# Side-chain changes in a minibinder for an Rha family regulator

A tryptophan, whose indole ring offers both a broad nonpolar face and a hydrogen-bond donor, marks the site considered here. It belongs to the target, an Rha family transcriptional regulator from Enterobacterales.

Target sequence, possibly a single domain: MTMQSNNIDLMNDKLVDMVFITEFTGLSDKWFYKLISEGKFPKPIKLGRSSRWKESELKEWLYERIEQSRL

Starting 91-residue minibinder: SEEEFKEKLEEAMEETLKNLKKKVPPEVLQAVEEEFQKIIEAASPYGPLPGFAELEKELVEKNPEYAEEIDKAFFAFGMKMLALIDEALNQ

Predicted starting complex, target first:
Amino acid sequence: MTMQSNNIDLMNDKLVDMVFITEFTGLSDKWFYKLISEGKFPKPIKLGRSSRWKESELKEWLYERIEQSRL
Amino acid sequence: SEEEFKEKLEEAMEETLKNLKKKVPPEVLQAVEEEFQKIIEAASPYGPLPGFAELEKELVEKNPEYAEEIDKAFFAFGMKMLALIDEALNQ
């Protein structure tokens, strides 16, 4: 089913953790932790002791960085 | 070097397309591959790559029933590309 809304809000946005991100991208968690330590990665949502990210925020972050060629 | 960067980008494209091949028809796979190759031709670790999101949007508009698969492929390839840009700038 194709989504047509351009402004999908929090009700339909997936929360993902670092395990999902590394498995999905095939990249090392070391790279992501480096970005986090440098303040260059989106801020996590804290769910108790766990860190999560909205999938849409990760996409926006990624596309912005690629189009500007800067971390 | 820029040649080495583009070689690594081609490898990242192949990995991404290998997974996508399992989920979309050949004509959609070819369309995504063509856009990824345009991205690789224009890419540099030192300069911006404007229009990345617009290329995805155009593909999704032409292939709405595969929008999720196209989106996932662009996200995965984009993440691999950003990591390679970071590697090139910090070597």

Every structure and every effect on binding described here was computed, and none was measured.

The starting binder, the first running best, met the target through helix 3, helix 4 and a loop. Each round altered the running best. Changed residues always belong to the binder, and their contact partners to the target.

## Round 1: Tyr46 to Trp, Gly47 to His, Met79 to Tyr, Asp86 to Val

In the loop, Tyr46 had no lasting partner and Gly47 grazed Ser69 and Arg70. On helix 4, Met79 lay against Thr25, Trp61 and Leu62, while Asp86 hydrogen-bonded to Trp31 and paired with Lys34. The predicted loss was large, and the binder could not be placed reliably. Burying a hydroxyl or removing the aspartate's polar bonds may have contributed.

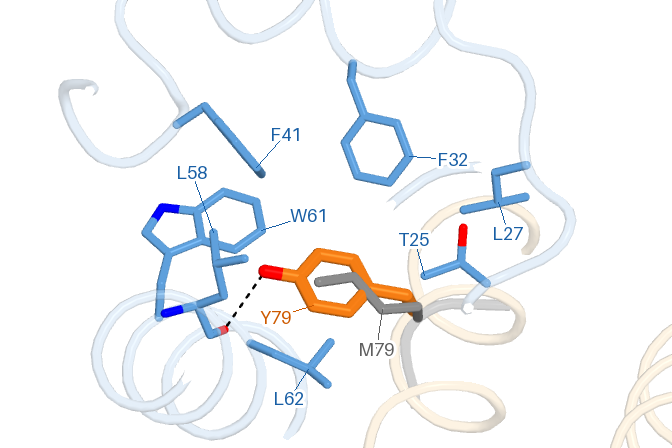
Met79 to Tyr near target Thr25, Trp61 and Leu62, with the old side chain gray, the new one orange and target residues blue. In every panel, a dashed line is a polar contact in that particular model; the text goes by what most predictions agree on, which may be fewer bonds.

## Round 2: Phe52 to Arg, Leu82 to Ile

Phe52 on helix 3 covered Tyr63, Ile66 and Glu67; Leu82 on helix 4 nestled among Trp31, Trp61, Leu62, Arg65 and Leu71. This was a far poorer predicted binder, with no dependable placement. Arginine may suit the nonpolar patch badly, and isoleucine, branching nearer the backbone, may not fit leucine's space.

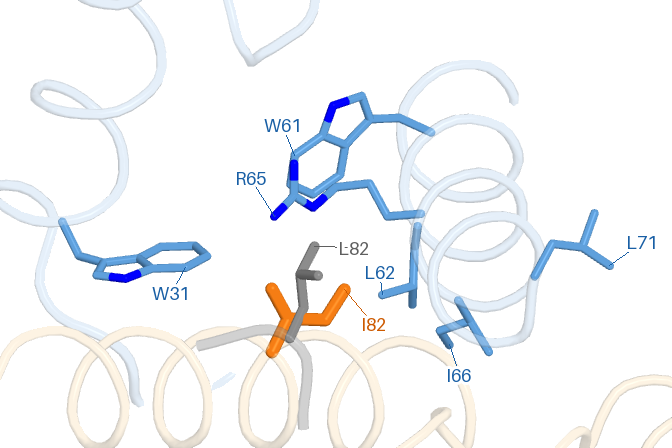
Leu82 to Ile among target Trp31, Trp61 and Leu62.

## Round 3: Gly47 to Thr, Pro50 to Asn, Gly51 to Asn, Phe75 to Glu

The three loop residues only brushed the target, whereas Phe75 on helix 4 contacted Phe24, Leu58, Lys59 and Leu62. The predicted effect was strongly negative, leaving the complex uncertain. A carboxylate among nonpolar groups is a plausible cause, although replacing glycines could also strain the loop.

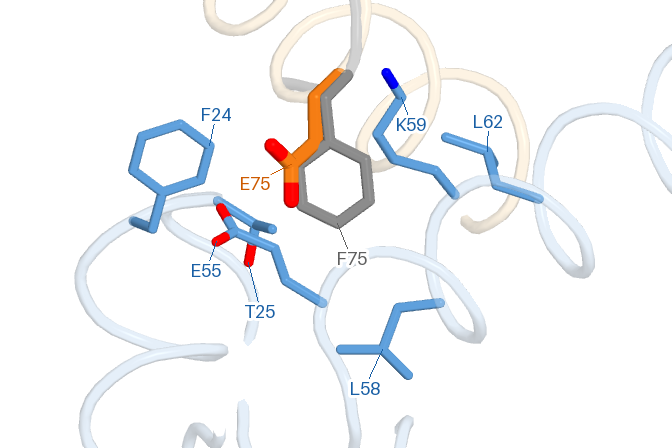
Phe75 to Glu, overlaid on the earlier pose, near target Phe24, Leu58 and Leu62.

## Round 4: Ala83 to Met, Ile85 to Leu

On helix 4, Ala83 touched Leu27 and Trp31, and Ile85 had no regular partner. Predicted affinity was essentially unchanged, so neither change was kept. Met83 had the same neighbours as alanine and Leu85 reached Ser69, apparently adding little.

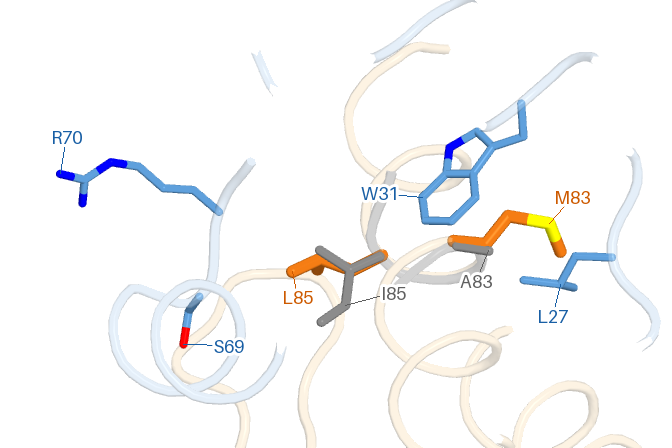
Ala83 to Met and Ile85 to Leu, with target Leu27, Trp31 and Ser69.

## Round 5: Ala53 to Trp, Ala67 to Leu, Met79 to Arg, Ala83 to Gly

Ala53 on helix 3 rested against Tyr63. On helix 4, Ala67 lacked a partner, while Met79 and Ala83 faced the region around the target's Trp61 and Trp31. These changes were expected to reduce affinity sharply, and no trustworthy complex emerged. Buried charge, crowding by tryptophan and a helix loosened by glycine are all possible reasons.

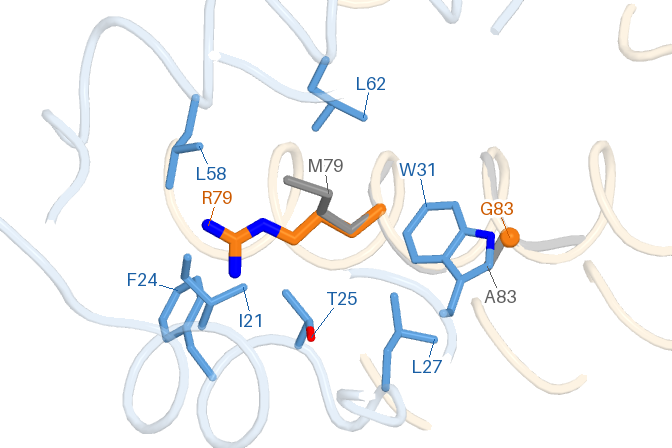
Met79 to Arg and Ala83 to Gly, overlaid on the earlier pose, near target Thr25, Trp31 and Leu62.

## Round 6: Gly47 to Lys, Lys80 to Arg

Gly47 skimmed Ser69 and Arg70, and Lys80 on helix 4 hydrogen-bonded to the backbone of Thr25. The pair brought a predicted gain and entered the running best. Arg80 now lay against Leu27, Lys47 found no stable partner, and the binder's Met81 reached Ile66. Better packing may explain the gain, but neither change was tested alone.

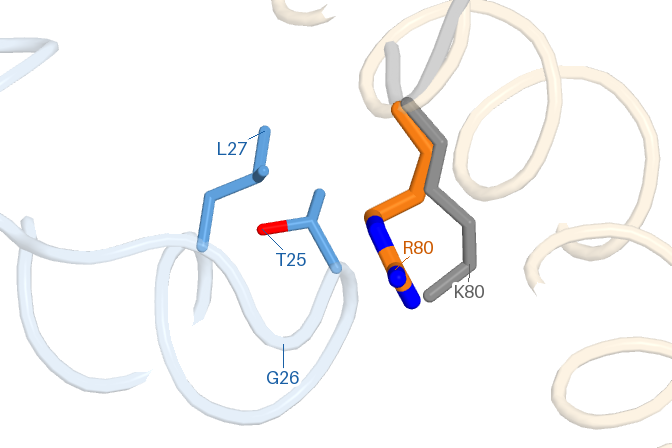
Lys80 to Arg beside target Thr25, Gly26 and Leu27.

## Round 7: Phe52 to Asn, Ala53 to Val

Both helix 3 residues touched Tyr63 and bonded to Glu67 through their backbones. A large predicted loss followed. Val53 still met Tyr63, but Asn52 made no persistent contact, and the binder's Glu56 lost its packing against Tyr63. Removing the aromatic ring probably uncovered this patch.

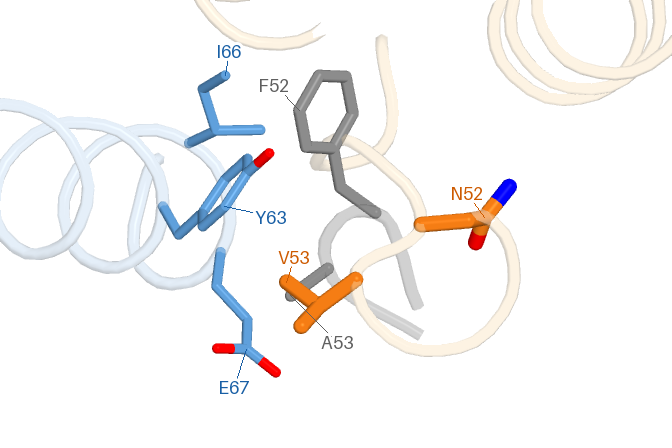
Phe52 to Asn and Ala53 to Val, facing target Tyr63, Ile66 and Glu67.

## Round 8: Pro50 to Asn, Glu54 to Gln, Phe75 to Tyr, Met79 to Phe

Pro50 grazed Glu67, and Glu54 on helix 3 had no partner. Phe75 sat by Phe24 and Leu58, and Met79 by Thr25, Phe32, Trp61 and Leu62. The variant was a poorer predicted binder. Phe79 kept methionine's neighbours and Tyr75 added Glu55, so the contacts do not readily explain the loss.

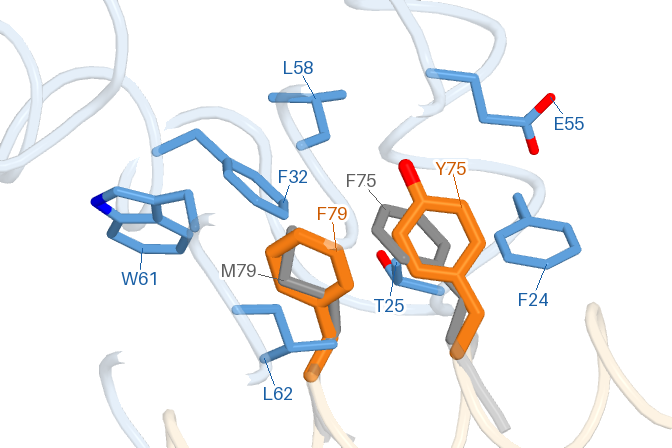
Met79 to Phe and Phe75 to Tyr, with target Phe24, Phe32, Glu55 and Trp61.

## Round 9: Glu56 to Gln, Asp71 to Leu, Leu82 to His, Asp86 to Glu

Glu56 on helix 3 hydrogen-bonded to Tyr63. On helix 4, Asp71 and Asp86 formed salt bridges with Lys59 and Lys34 respectively, and Leu82 met Trp31 and Trp61. Predicted affinity fell steeply, and the binding geometry was unresolved. A polar histidine in leucine's pocket, or the missing charge at 71, could be responsible.

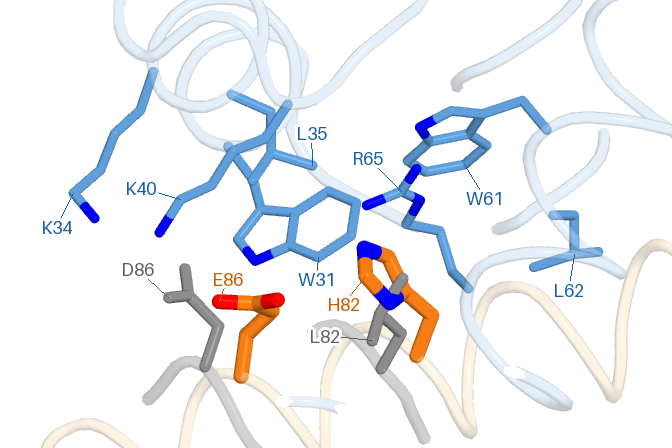
Leu82 to His and Asp86 to Glu near target Trp31, Lys34 and Trp61.

## Round 10: Asn19 to Arg, Asp71 to Glu, Phe75 to Ile, Met79 to Phe

Asn19 on helix 1 had no lasting contact, Asp71 paired with Lys59, and Phe75 and Met79 shared Leu62. Together the changes were expected to enhance affinity, and all were carried forward. Arg19 hydrogen-bonded to the backbones of Glu23 and Phe24, Glu71 kept the salt bridge, and Ile75 touched Phe24, Lys59 and Tyr63. Phe79 retained methionine's contacts, as in round 8, suggesting that its companion changes made the difference.

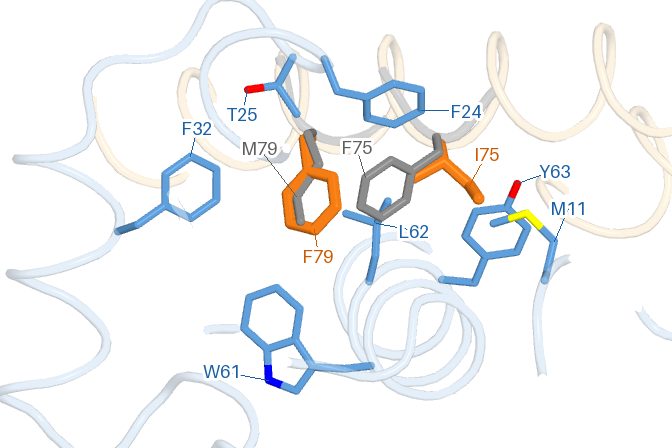
Met79 to Phe and Phe75 to Ile, with target Phe24, Phe32, Trp61 and Tyr63.

## Round 11: Ile39 to Val, Phe52 to Tyr, Met81 to Leu, Leu89 to Arg

Ile39 on helix 2 and Leu89 on helix 4 lacked partners, while Phe52 and Met81 both touched Ile66. The predicted effect was positive, making this the running best. Tyr52 covered Tyr63 and Ile66, Leu81 retained Ile66, and Arg89 hydrogen-bonded to the backbone of Ser69. The binder's Ser44 and Ile85 also engaged Ser69, perhaps outweighing the loop's lost contacts with the target's Ile66 and Gln68.

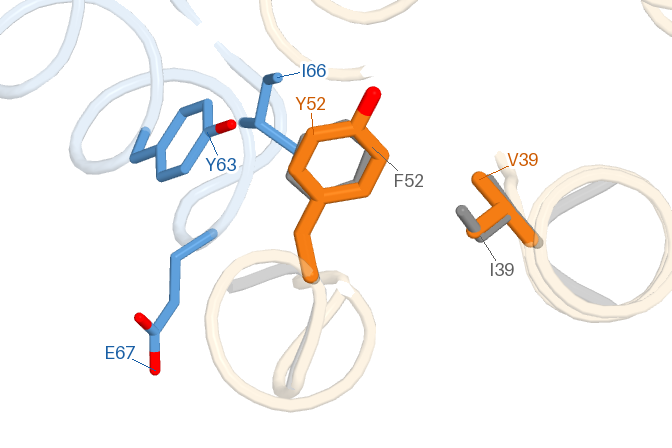
Phe52 to Tyr and Ile39 to Val, with target Tyr63, Ile66 and Glu67.

## Round 12: Glu56 to Ser, Leu81 to Val

Glu56 now paired with Lys59 besides bonding to and leaning on Tyr63; Leu81 touched Ile66. Shortening both gave a predicted loss. Val81 still reached Ile66, but Ser56 kept only the hydrogen bond, suggesting that glutamate's reach and charge mattered.

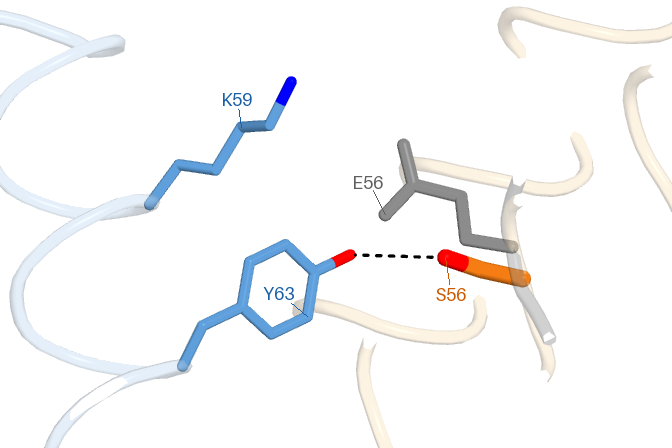
Glu56 to Ser beside target Lys59 and Tyr63.

## Round 13: Leu49 to Lys, Phe79 to Leu, Leu81 to Phe, Leu82 to Trp

Loop residue Leu49 bonded backbone to backbone with Glu67, Leu81 met Ile66, and Phe79 and Leu82 both touched Trp61. The result was a much poorer predicted binder. Leu79 no longer reached Phe32 or Trp61, Trp82 exchanged Leu71 for Leu35, and the binder's Arg19 and Ile75 lost contacts with Phe24. Underfilling one pocket while overfilling its neighbour is a reasonable reading.

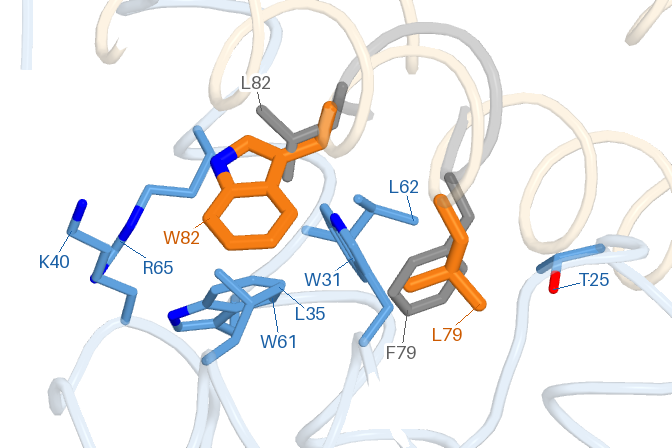
Leu82 to Trp and Phe79 to Leu among target Trp31, Leu35, Trp61 and Leu62.

## Round 14: Tyr46 to Lys, Pro48 to Tyr, Tyr52 to Met, Ile85 to Ser

Tyr46 and Pro48 in the loop brushed Ser69, Ile85 rested against it, and Tyr52 spanned Tyr63 and Ile66. The changes were expected to reduce affinity greatly. Met52 held only Tyr63, Ser85 lost contact, and the loop's backbone bonds to Ser69 and Glu67 disappeared. The hold on the target's C-terminal end had probably loosened.

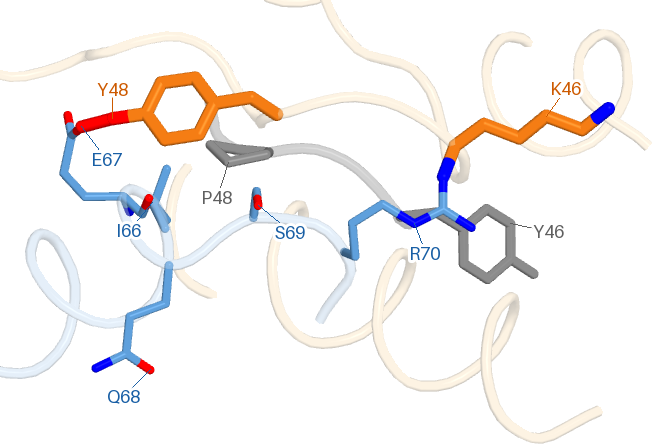
Pro48 to Tyr and Tyr46 to Lys near target Glu67, Gln68 and Ser69.

## Round 15: Tyr46 to Leu, Glu56 to Gln, Ile75 to Tyr, Leu81 to Glu

Tyr46 skimmed Ser69, Glu56 engaged Lys59 and Tyr63, Ile75 met Phe24 and Lys59, and Leu81 touched Ile66. The predicted effect was heavily negative. Tyr75 added a hydrogen bond to Glu55, but Gln56 lacked the salt bridge, Glu81 left Ile66, and the loop's backbone bonds vanished. The new bond apparently could not offset these losses.

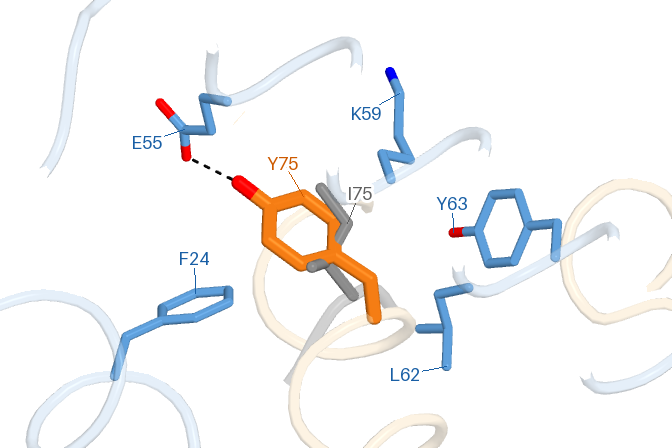
Ile75 to Tyr among target Phe24, Glu55, Lys59 and Tyr63.

## Round 16: Glu56 to Gln, Ala76 to Lys, Phe79 to Asn, Leu82 to Ile

Glu56 paired with Lys59, Ala76 on helix 4 abutted Phe24, and Phe79 and Leu82 covered Trp61 and Leu62. There was a large predicted loss, with no credible arrangement of the chains. Small, polar asparagine probably replaced the ring poorly, though any of the changes could have contributed.

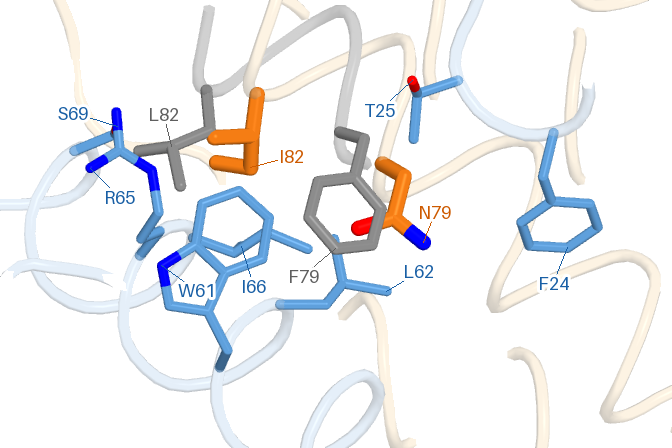
Phe79 to Asn and Leu82 to Ile near target Thr25, Trp61 and Leu62.

## Round 17: Glu56 to Tyr, Lys72 to Met, Ala76 to Leu, Phe79 to Lys

Glu56 linked Lys59 and Tyr63. Along helix 4, Lys72 and Ala76 touched Phe24, and Phe79 reached Phe32 and Trp61. This variant was a far poorer predicted binder whose position remained unsettled. As in round 5, burying a charge at 79 is a likely contributor.

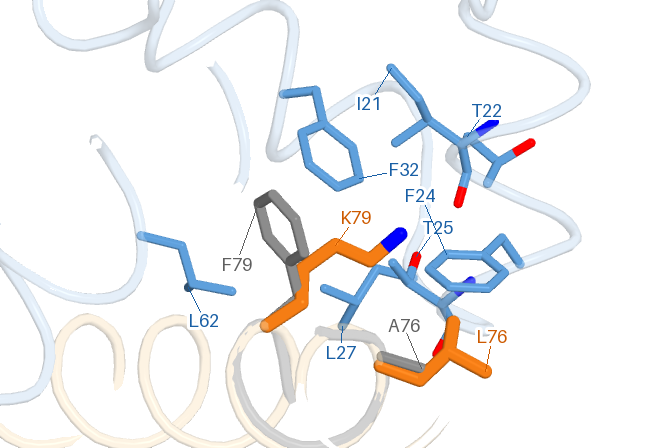
Phe79 to Lys and Ala76 to Leu, overlaid on the earlier pose, near target Phe24, Phe32 and Leu62.

## Round 18: Pro48 to Glu, Glu56 to Lys, Ile75 to Thr, Asp86 to Ile

Pro48 grazed Glu67 through Ser69, Glu56 and Ile75 contacted Lys59, and Asp86 hydrogen-bonded to Trp31. Predicted affinity dropped substantially. The binder shifted, and although Glu48 paired with Arg70, the loop's backbone bonds were lost. Lys56 merely brushed Tyr63, Thr75 kept only Phe24, and Ile86 could not hydrogen-bond to the indole. Losing these polar anchors probably outweighed the new salt bridge.

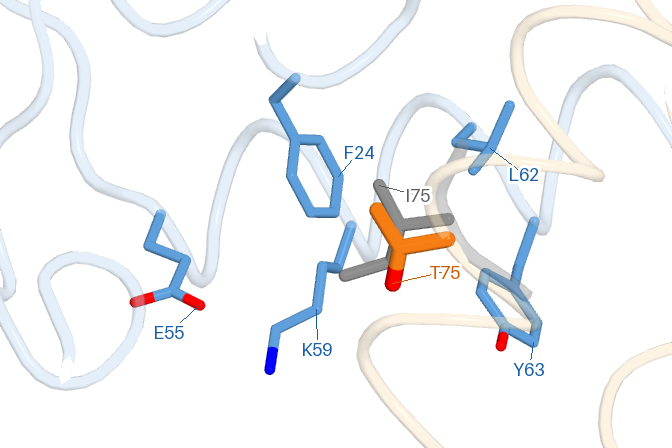
Ile75 to Thr near target Phe24, Lys59 and Leu62.

## The overall best design

The round 11 design, carrying the changes of rounds 6, 10 and 11, finished best and was a far better predicted binder than the start.

Final sequence: SEEEFKEKLEEAMEETLKRLKKKVPPEVLQAVEEEFQKVIEAASPYKPLPGYAELEKELVEKNPEYAEEIEKAFIAFGFRLLALIDEARNQ

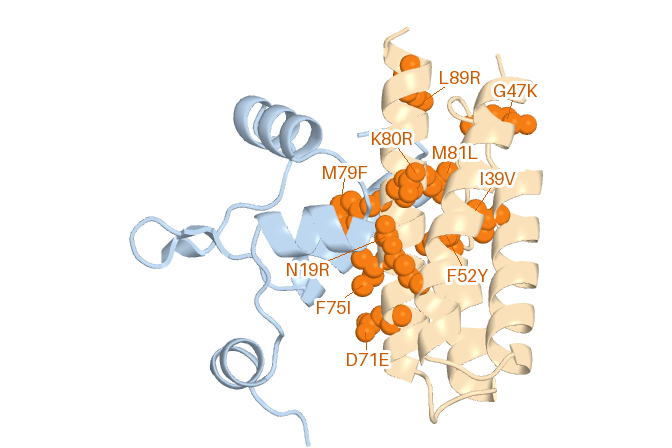
The final complex, with the target pale blue, the binder pale orange and side chains that differ from the start as orange spheres.

## What this target wants from a binder

Because changes came in groups, preferences at single positions are inferences. The predictions favor a closely fitted nonpolar face on binder helix 4: Phe or Met at 79 against the target's Trp61 and Leu62, Leu at 82 beside Trp31, Ile or Phe at 75 against Phe24, and Leu or Met at 81 against Ile66. On helix 3, they favor Phe or Tyr at 52 over the target's Tyr63 and Ile66.

Around this core, they favor binder Glu56 facing Lys59 and Tyr63, an acid at 71 facing Lys59, and Asp86 bonding to Trp31. Arginines at binder positions 19, 80 and 89 accompanied the predicted gains, with Arg19 and Arg89 reaching the target's backbone.

The predictions disfavor charged or polar side chains at binder positions 75, 79 and 82, any of the tested replacements for Leu82, removal of the ring at 52 or the acid at 56, and changes that detach the loop from the target's Glu67 and Ser69.